The target was an aldehyde-activating protein from Paracoccaceae. Its site spanned several strands, neighbouring loops and a helix near the C-terminus. All structures and outcomes here were computational predictions rather than experimental measurements.

Target sequence: MEMKGHCLCGAVAFEAEVADGTEAHACHCSMCRRWVGGPNLSVEIAPDAIRFVEGAPIATRASSDWAERAWCADCGSTLFYRLTDGPKAGWLYLALGLLDDPSLVRLGGEIYIDAKPDCYALAGDHFRMTGAEFEAAMAASDH

The first working design was a three-helix minibinder of 73 residues: QQQQQHLSMSERFQQGLQRMLQELERELEEAEKEGDSEETEELKREIELLKRFMENNDFGYFSEEAMMRLQQQ

Co-folded model of the target and the binder:
Amino acid sequence: MEMKGHCLCGAVAFEAEVADGTEAHACHCSMCRRWVGGPNLSVEIAPDAIRFVEGAPIATRASSDWAERAWCADCGSTLFYRLTDGPKAGWLYLALGLLDDPSLVRLGGEIYIDAKPDCYALAGDHFRMTGAEFEAAMAASDH
Amino acid sequence: QQQQQHLSMSERFQQGLQRMLQELERELEEAEKEGDSEETEELKREIELLKRFMENNDFGYFSEEAMMRLQQQ
Repeated sequence: MEMKGHCLCGAVAFEAEVADGTEAHACHCSMCRRWVGGPNLSVEIAPDAIRFVEGAPIATRASSDWAERAWCADCGSTLFYRLTDGPKAGWLYLALGLLDDPSLVRLGGEIYIDAKPDCYALAGDHFRMTGAEFEAAMAASDH
Repeated sequence: QQQQQHLSMSERFQQGLQRMLQELERELEEAEKEGDSEETEELKREIELLKRFMENNDFGYFSEEAMMRLQQQ
């Protein structure tokens, strides 16, 4: 399915093609909360599945040795968290709020649910993981 | 051609989710054995949601915070 969107000022615009049934996910961890000012709702997109308009003013900052976070240099809109190293280098987690039609995706899950402040909750009948559960799943193959 | 001998982060995450699913299924068996119908229905719903979660995405790299914590081990 096709997705289109842009930042608040319009200077960063994109078109993407993703699989039908692609979902958004929420992260409540402290890195995401400090970065976006709330839950980070995003869609995973392969590097060859998205194209930004030429000359889009994308600012980036390395957030680890293997990842960066991006925003519009002109208006400050959150854009994506992107992998810069490893087998999925170039894959990005695009901010849901950029979509012209966010109804194209449903919320498929939440992680770090135990780090979410009590003042809000996301609707939906989907799987919710604590940070410990998510981290344990990531560590699963240490045999 | 040599086979890759190490699991990727994506494969590790999927194995971790499989273990979570197995634990939930074990808990469901215990709840059914005890006749706790409310817990049984809650566990069935959670298992369905986890299976759907496992089908749709590769989340091994989704959380930068989790990956940073794993590097510190």

## Design 1

The mutations were R to Y at position 12 and E to D at position 64. Binder R12 had touched target S141, while E64 hydrogen-bonded to target S63 and S64 and formed a salt bridge with target R69. The pair was disfavored by the calculation. D64 kept those partners but lost target A67 and the bond to the S64 backbone, perhaps because aspartate is shorter.

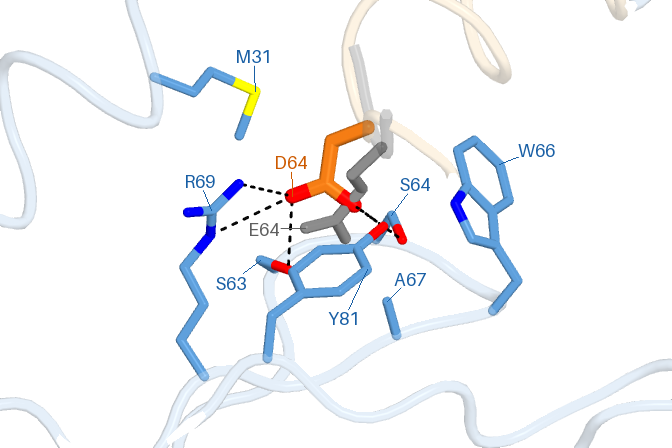
E to D at position 64 near target S63, S64 and R69, with the old side chain gray, the new one orange and target residues blue. Dashes in these pictures mark polar contacts in a single prediction; the text counts only contacts that most of the models share.

## Design 2

This design changed M to Q at position 20, E to L at 64 and E to R at 65. M20 had rested on target F127, M129 and E133, and the glutamates had hydrogen-bonded to target serines. Predicted binding was far poorer. No reliable pose emerged, though losing both acids may have broken up the polar contacts of helix 3.

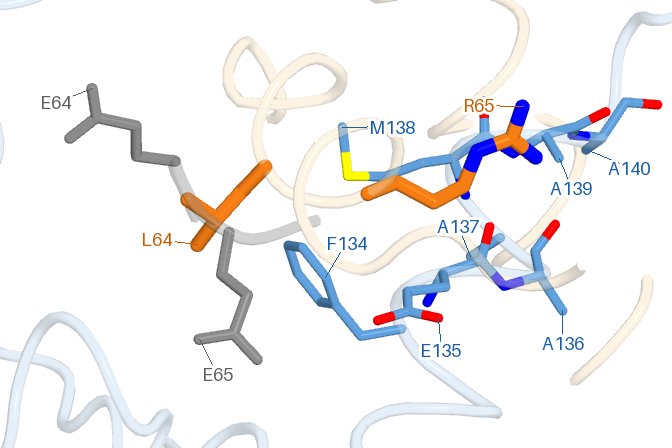
E to L at position 64 and E to R at 65, overlaid on the earlier pose, with target F134 through A140.

## Design 3

F to Y at position 53 came with D to P at 58 and E to Q at 65. F53 had lain against target H25, G109, F127 and M129, D58 had paired with target K88, and E65 had bonded to target S30 and M31. The set was expected to enhance affinity and became the working design. Y53 added a hydrogen bond to target H25 and Q65 still held target S30, which may have outweighed the salt bridge lost at 58.

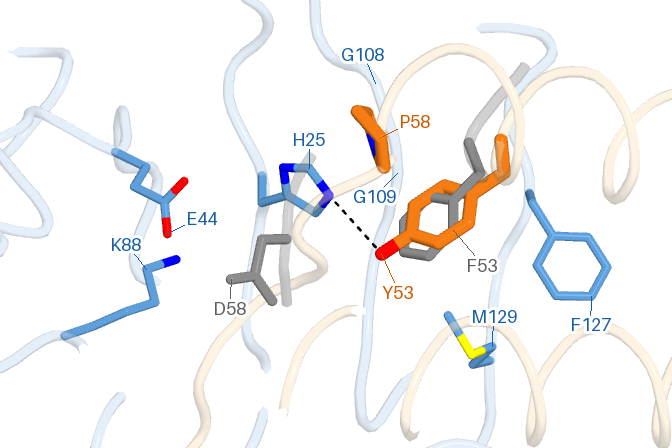
F to Y at position 53 and D to P at 58, with target H25, K88 and F127.

## Design 4

The binder took N to Q at position 56 and S to A at 63, where it had touched target E23 and F134, respectively. The calculation strongly disfavored the pair. The binder could not be placed reliably, so contacts offered no explanation.

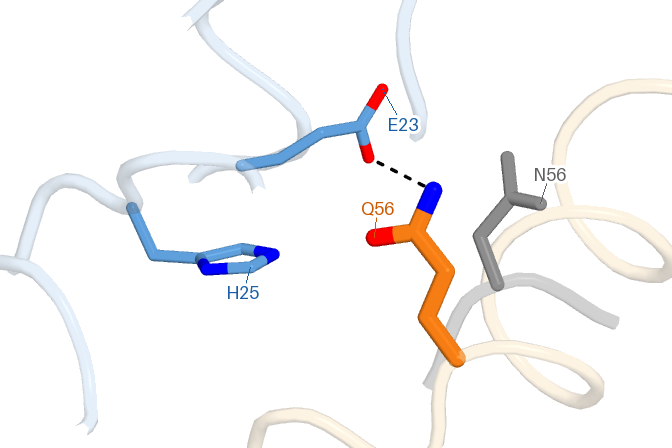
N to Q at position 56, with target E23 and H25.

## Design 5

Y to T at position 61 was paired with A to V at 66. Y61 had hydrogen-bonded to target S42 and Y81, and A66 had met target Y112 and F134. These mutations were expected to hurt. V66 touched more of the target helix, but the short T61 lost both hydrogen bonds and contact with target Y93, a plausible cost.

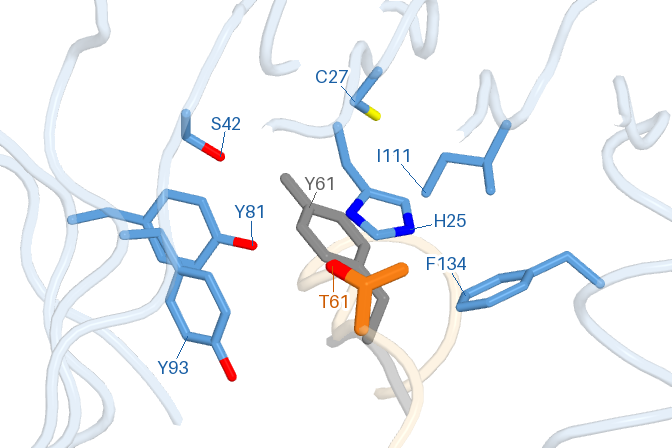
Y to T at position 61, with target H25, S42, Y81 and Y93.

## Design 6

The mutations were S to E at position 10, L to N at 49 and F to G at 62. S10 had lacked a steady partner, L49 had lain along target D125 to F127, and F62 against target W66, L83 and Y93. This better predicted binder became the working design. E10 formed a salt bridge with target K88, N49 hydrogen-bonded to target D125, and G62 made little contact. The new polar pairs or the room left by the ring could have been responsible.

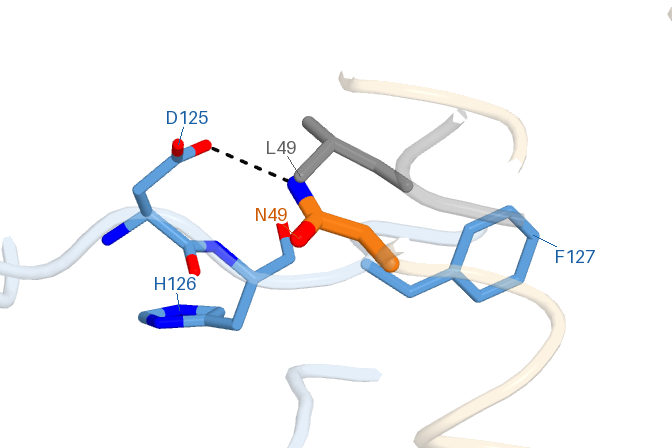
L to N at position 49, with target D125, H126 and F127.

## Design 7

N to L at position 49 joined L to Q at 50 and M to P at 67. N49 had bonded to target D125, L50 had touched target F127, and M67 target W66 and M138. Together they were predicted to destabilize the complex severely, and no dependable pose was found. Proline may have distorted helix 3, and glutamine may have suited the aromatic surface poorly.

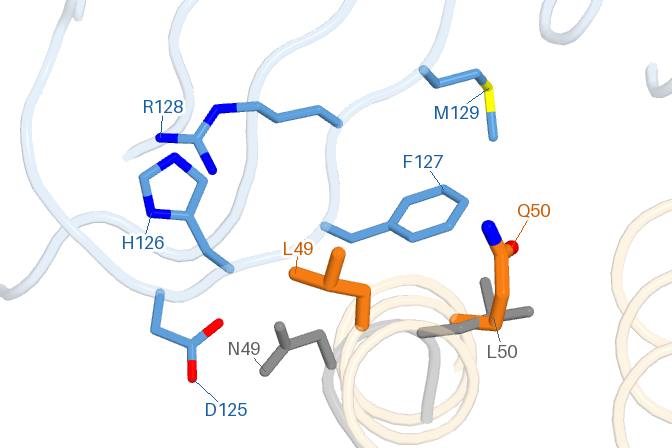
N to L at position 49 and L to Q at 50, overlaid on the earlier pose, with target D125 through M129.

## Design 8

This design carried R to E at position 52, E to S at 64 and A to Q at 66. R52 and E64 had formed salt bridges with target E23 and R69, and A66 had sat against target F134 and M138. A large reduction in affinity was expected. The pose was uncertain, but removing both charge pairs was a likely cause.

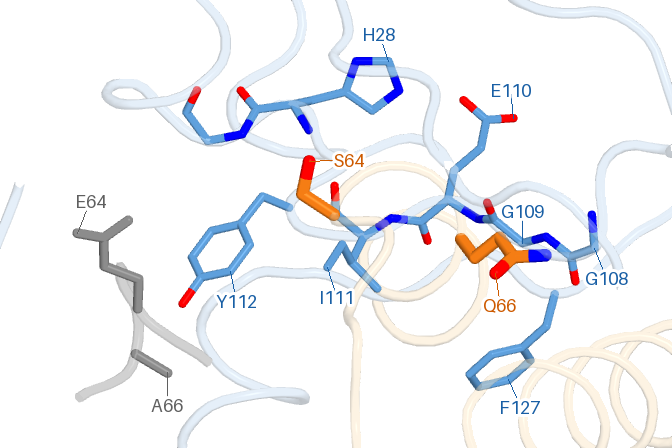
E to S at position 64 and A to Q at 66, overlaid on the earlier pose, with target C29, I111 and Y112.

## Design 9

F to H at position 13 accompanied L to M at 50. F13 had covered target F134, A137 and M138, and L50 had met target F127. The result was a much poorer predicted binder. H13 kept only target M138, and M50 shifted to target M129. A polar ring probably matched the hydrophobic helix face badly.

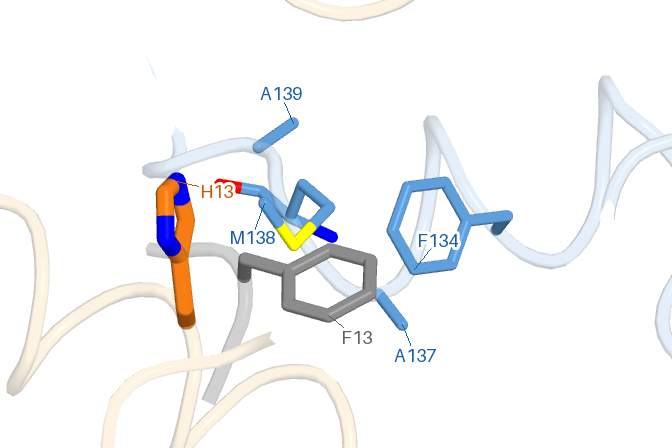
F to H at position 13, with target F134, A137 and M138.

## Design 10

The mutations were F to M at position 13, on that same helix face, and N to R at 49, beside target D125. They were expected to hurt considerably. M13 retained the packing partners but lost a backbone hydrogen bond to target A137. R49 gained a salt bridge with target D125, while binder R52 lost its own with target E23, suggesting that the new arginine disturbed its neighbour.

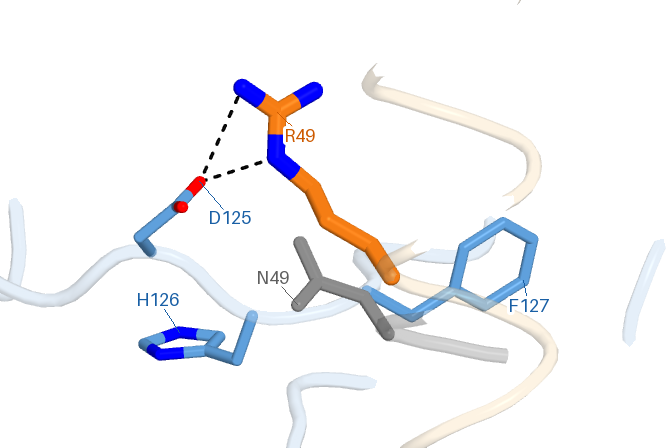
N to R at position 49, with target D125, H126 and F127.

## Design 11

N to Q at position 56 and S to A at 63 were applied to the current working design. N56 had hydrogen-bonded to target E23, while binder S63 only grazed the target. The pair was favored by the calculation and carried forward. Q56 reached the backbones of target G21 and E23, and A63 settled on target L83. The same pair had been strongly disfavored in design 4, so its predicted benefit appeared to depend on the mutations from design 6, possibly the neighbouring G62.

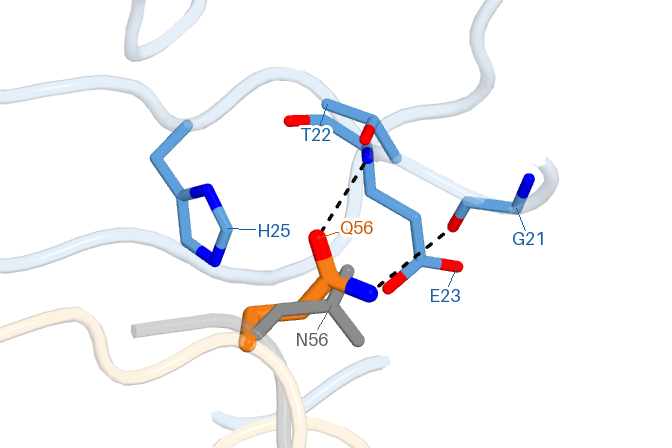
N to Q at position 56, with target G21, T22, E23 and H25.

## Design 12

This design changed Q to L at position 15, F to M at 59 and Y to P at 61. Q15 had no regular contact, F59 had touched target M138, and Y61 had bonded to the backbones of target E23 and E44. Predicted affinity was about unchanged, and the working design stayed. P61 lost those bonds but met target C32, Y81 and Y93, L15 reached target S141, and M59 kept target M138. The new packing may have offset the loss.

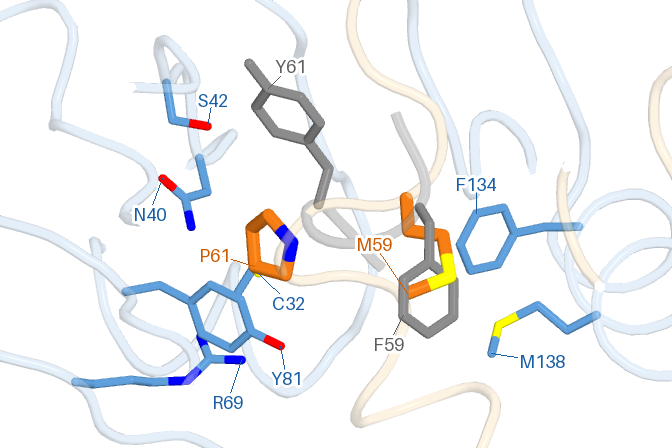
Y to P at position 61 and F to M at 59, with the old binder overlaid on the new pose near target C32, Y81 and M138.

## Design 13

Here Y to P at position 61 came with L to M at 7 and M to Q at 68. Y61 had lain along target S42 to E44, L7 had no steady partner, and M68 had touched target M31, S64 and W66. The combination was expected to reduce affinity. P61 packed as in design 12, but Q68 only brushed target M31, suggesting a cost from lost hydrophobic contact.

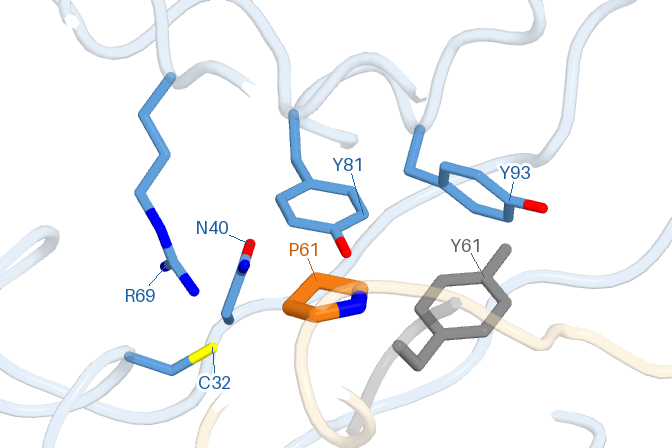
Y to P at position 61, with the old binder overlaid on the new pose near target C32, Y81 and Y93.

## Design 14

The binder took Q to E at position 3, M to F at 9 and F to M at 13. Q3 had made no lasting contact, M9 had touched target M138, and F13 had spanned target M129, F134, A137 and M138. The calculation heavily disfavored the set. F9 kept its partner, while M13 lost target M129. As in design 10, a flexible chain may have been a poor substitute for the ring.

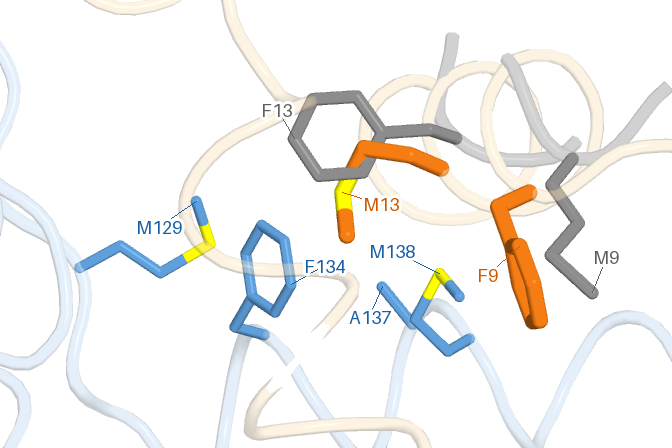
F to M at position 13 and M to F at 9, with target M129, F134, A137 and M138.

## Design 15

N to L at position 49 was combined with F to Y at 59 and R to Q at 69. The old residues had engaged target D125, M138 and E135, respectively. This was a poorer predicted binder. Y59 added contacts with target P87 and K88, but L49 lost its hydrogen bond and Q69 its salt bridge, probably leaving both target acids less well matched.

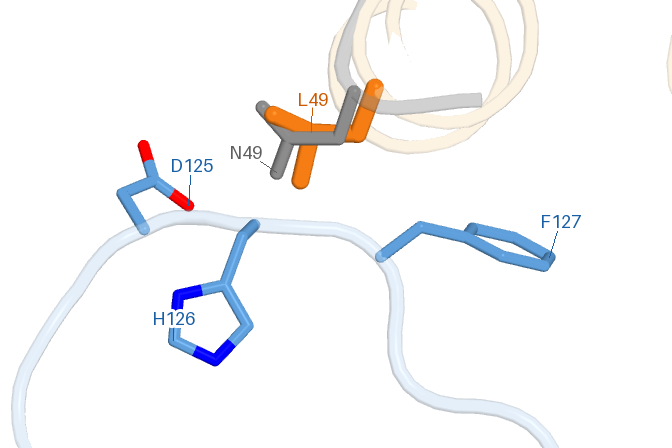
N to L at position 49, with target D125, H126 and F127.

## Design 16

The mutations were R to Y at position 52, Y to I at 61 and G to L at 62. R52 had paired with target E23, Y61 had bonded to the target backbone, and G62 had skimmed target I111, Y112 and F134. Marked destabilization was predicted, with no trustworthy pose. Lost polar contacts or crowding at 62 could have contributed.

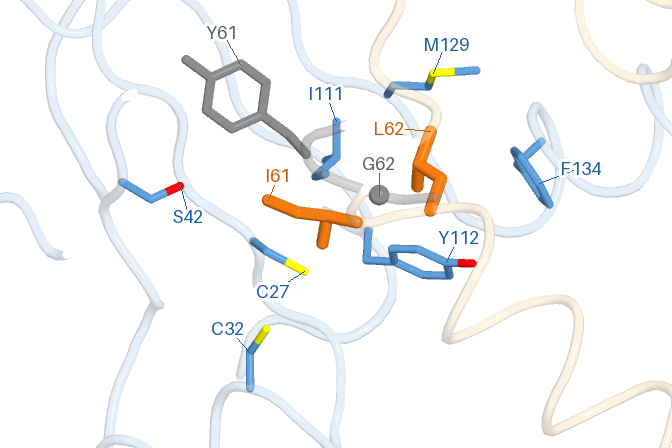
Y to I at position 61 and G to L at 62, with target S42, I111, Y112 and F134.

## Design 17

R to K at position 12 joined Y to R at 61 and Q to E at 71. R12 had grazed the target helix, Y61 had contacted target H25, Y93 and S42 to E44, and Q71 target W66. These mutations were expected to reduce affinity sharply. K12 touched target S141, E71 left target W66, and R61 bonded to target S42 but lost target E23 and E44. A charged chain may have suited this partly aromatic site poorly.

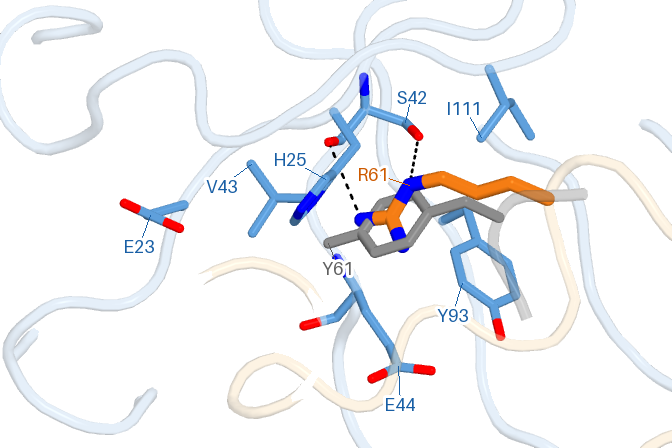
Y to R at position 61, with target H25, S42, E44 and Y93.

## What the predictions favored

Design 11, which included the mutations of designs 3 and 6, was the best overall and a far better predicted binder than the start.

Final sequence: QQQQQHLSMEERFQQGLQRMLQELERELEEAEKEGDSEETEELKREIENLKRYMEQNPFGYGAEQAMMRLQQQ

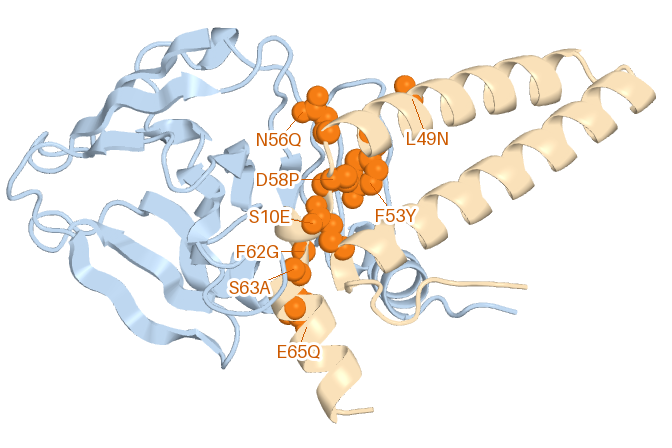
The final complex, with the target pale blue, the binder pale orange and side chains that differ from the start as orange spheres.

Because mutations came in groups, preferences at single positions remained inferences. On binder helix 1, the predictions favored hydrophobic M9, F13 and M20 against target M129 and the C-terminal helix, with an acid at 10 for target K88. On helix 2, they favored an amide at 49 for target D125, L50 and Y53 against target F127, and R52 and Q56 beside target E23.

On helix 3, the favored arrangement had a long acid at 64 for target S63, S64 and R69, methionines at 67 and 68 on target W66, and a base at 69 for target E135. Positions 62, 63 and 66 were small. Tyrosine at 61 supplied both packing and hydrogen bonds, though proline was tolerated in one combination.

The predictions argued against replacing binder F13, R52 or E64, putting polar residues at 50 or 68, or placing proline at 67. They favored Q56 with A63 only once E10, N49 and G62 were in place.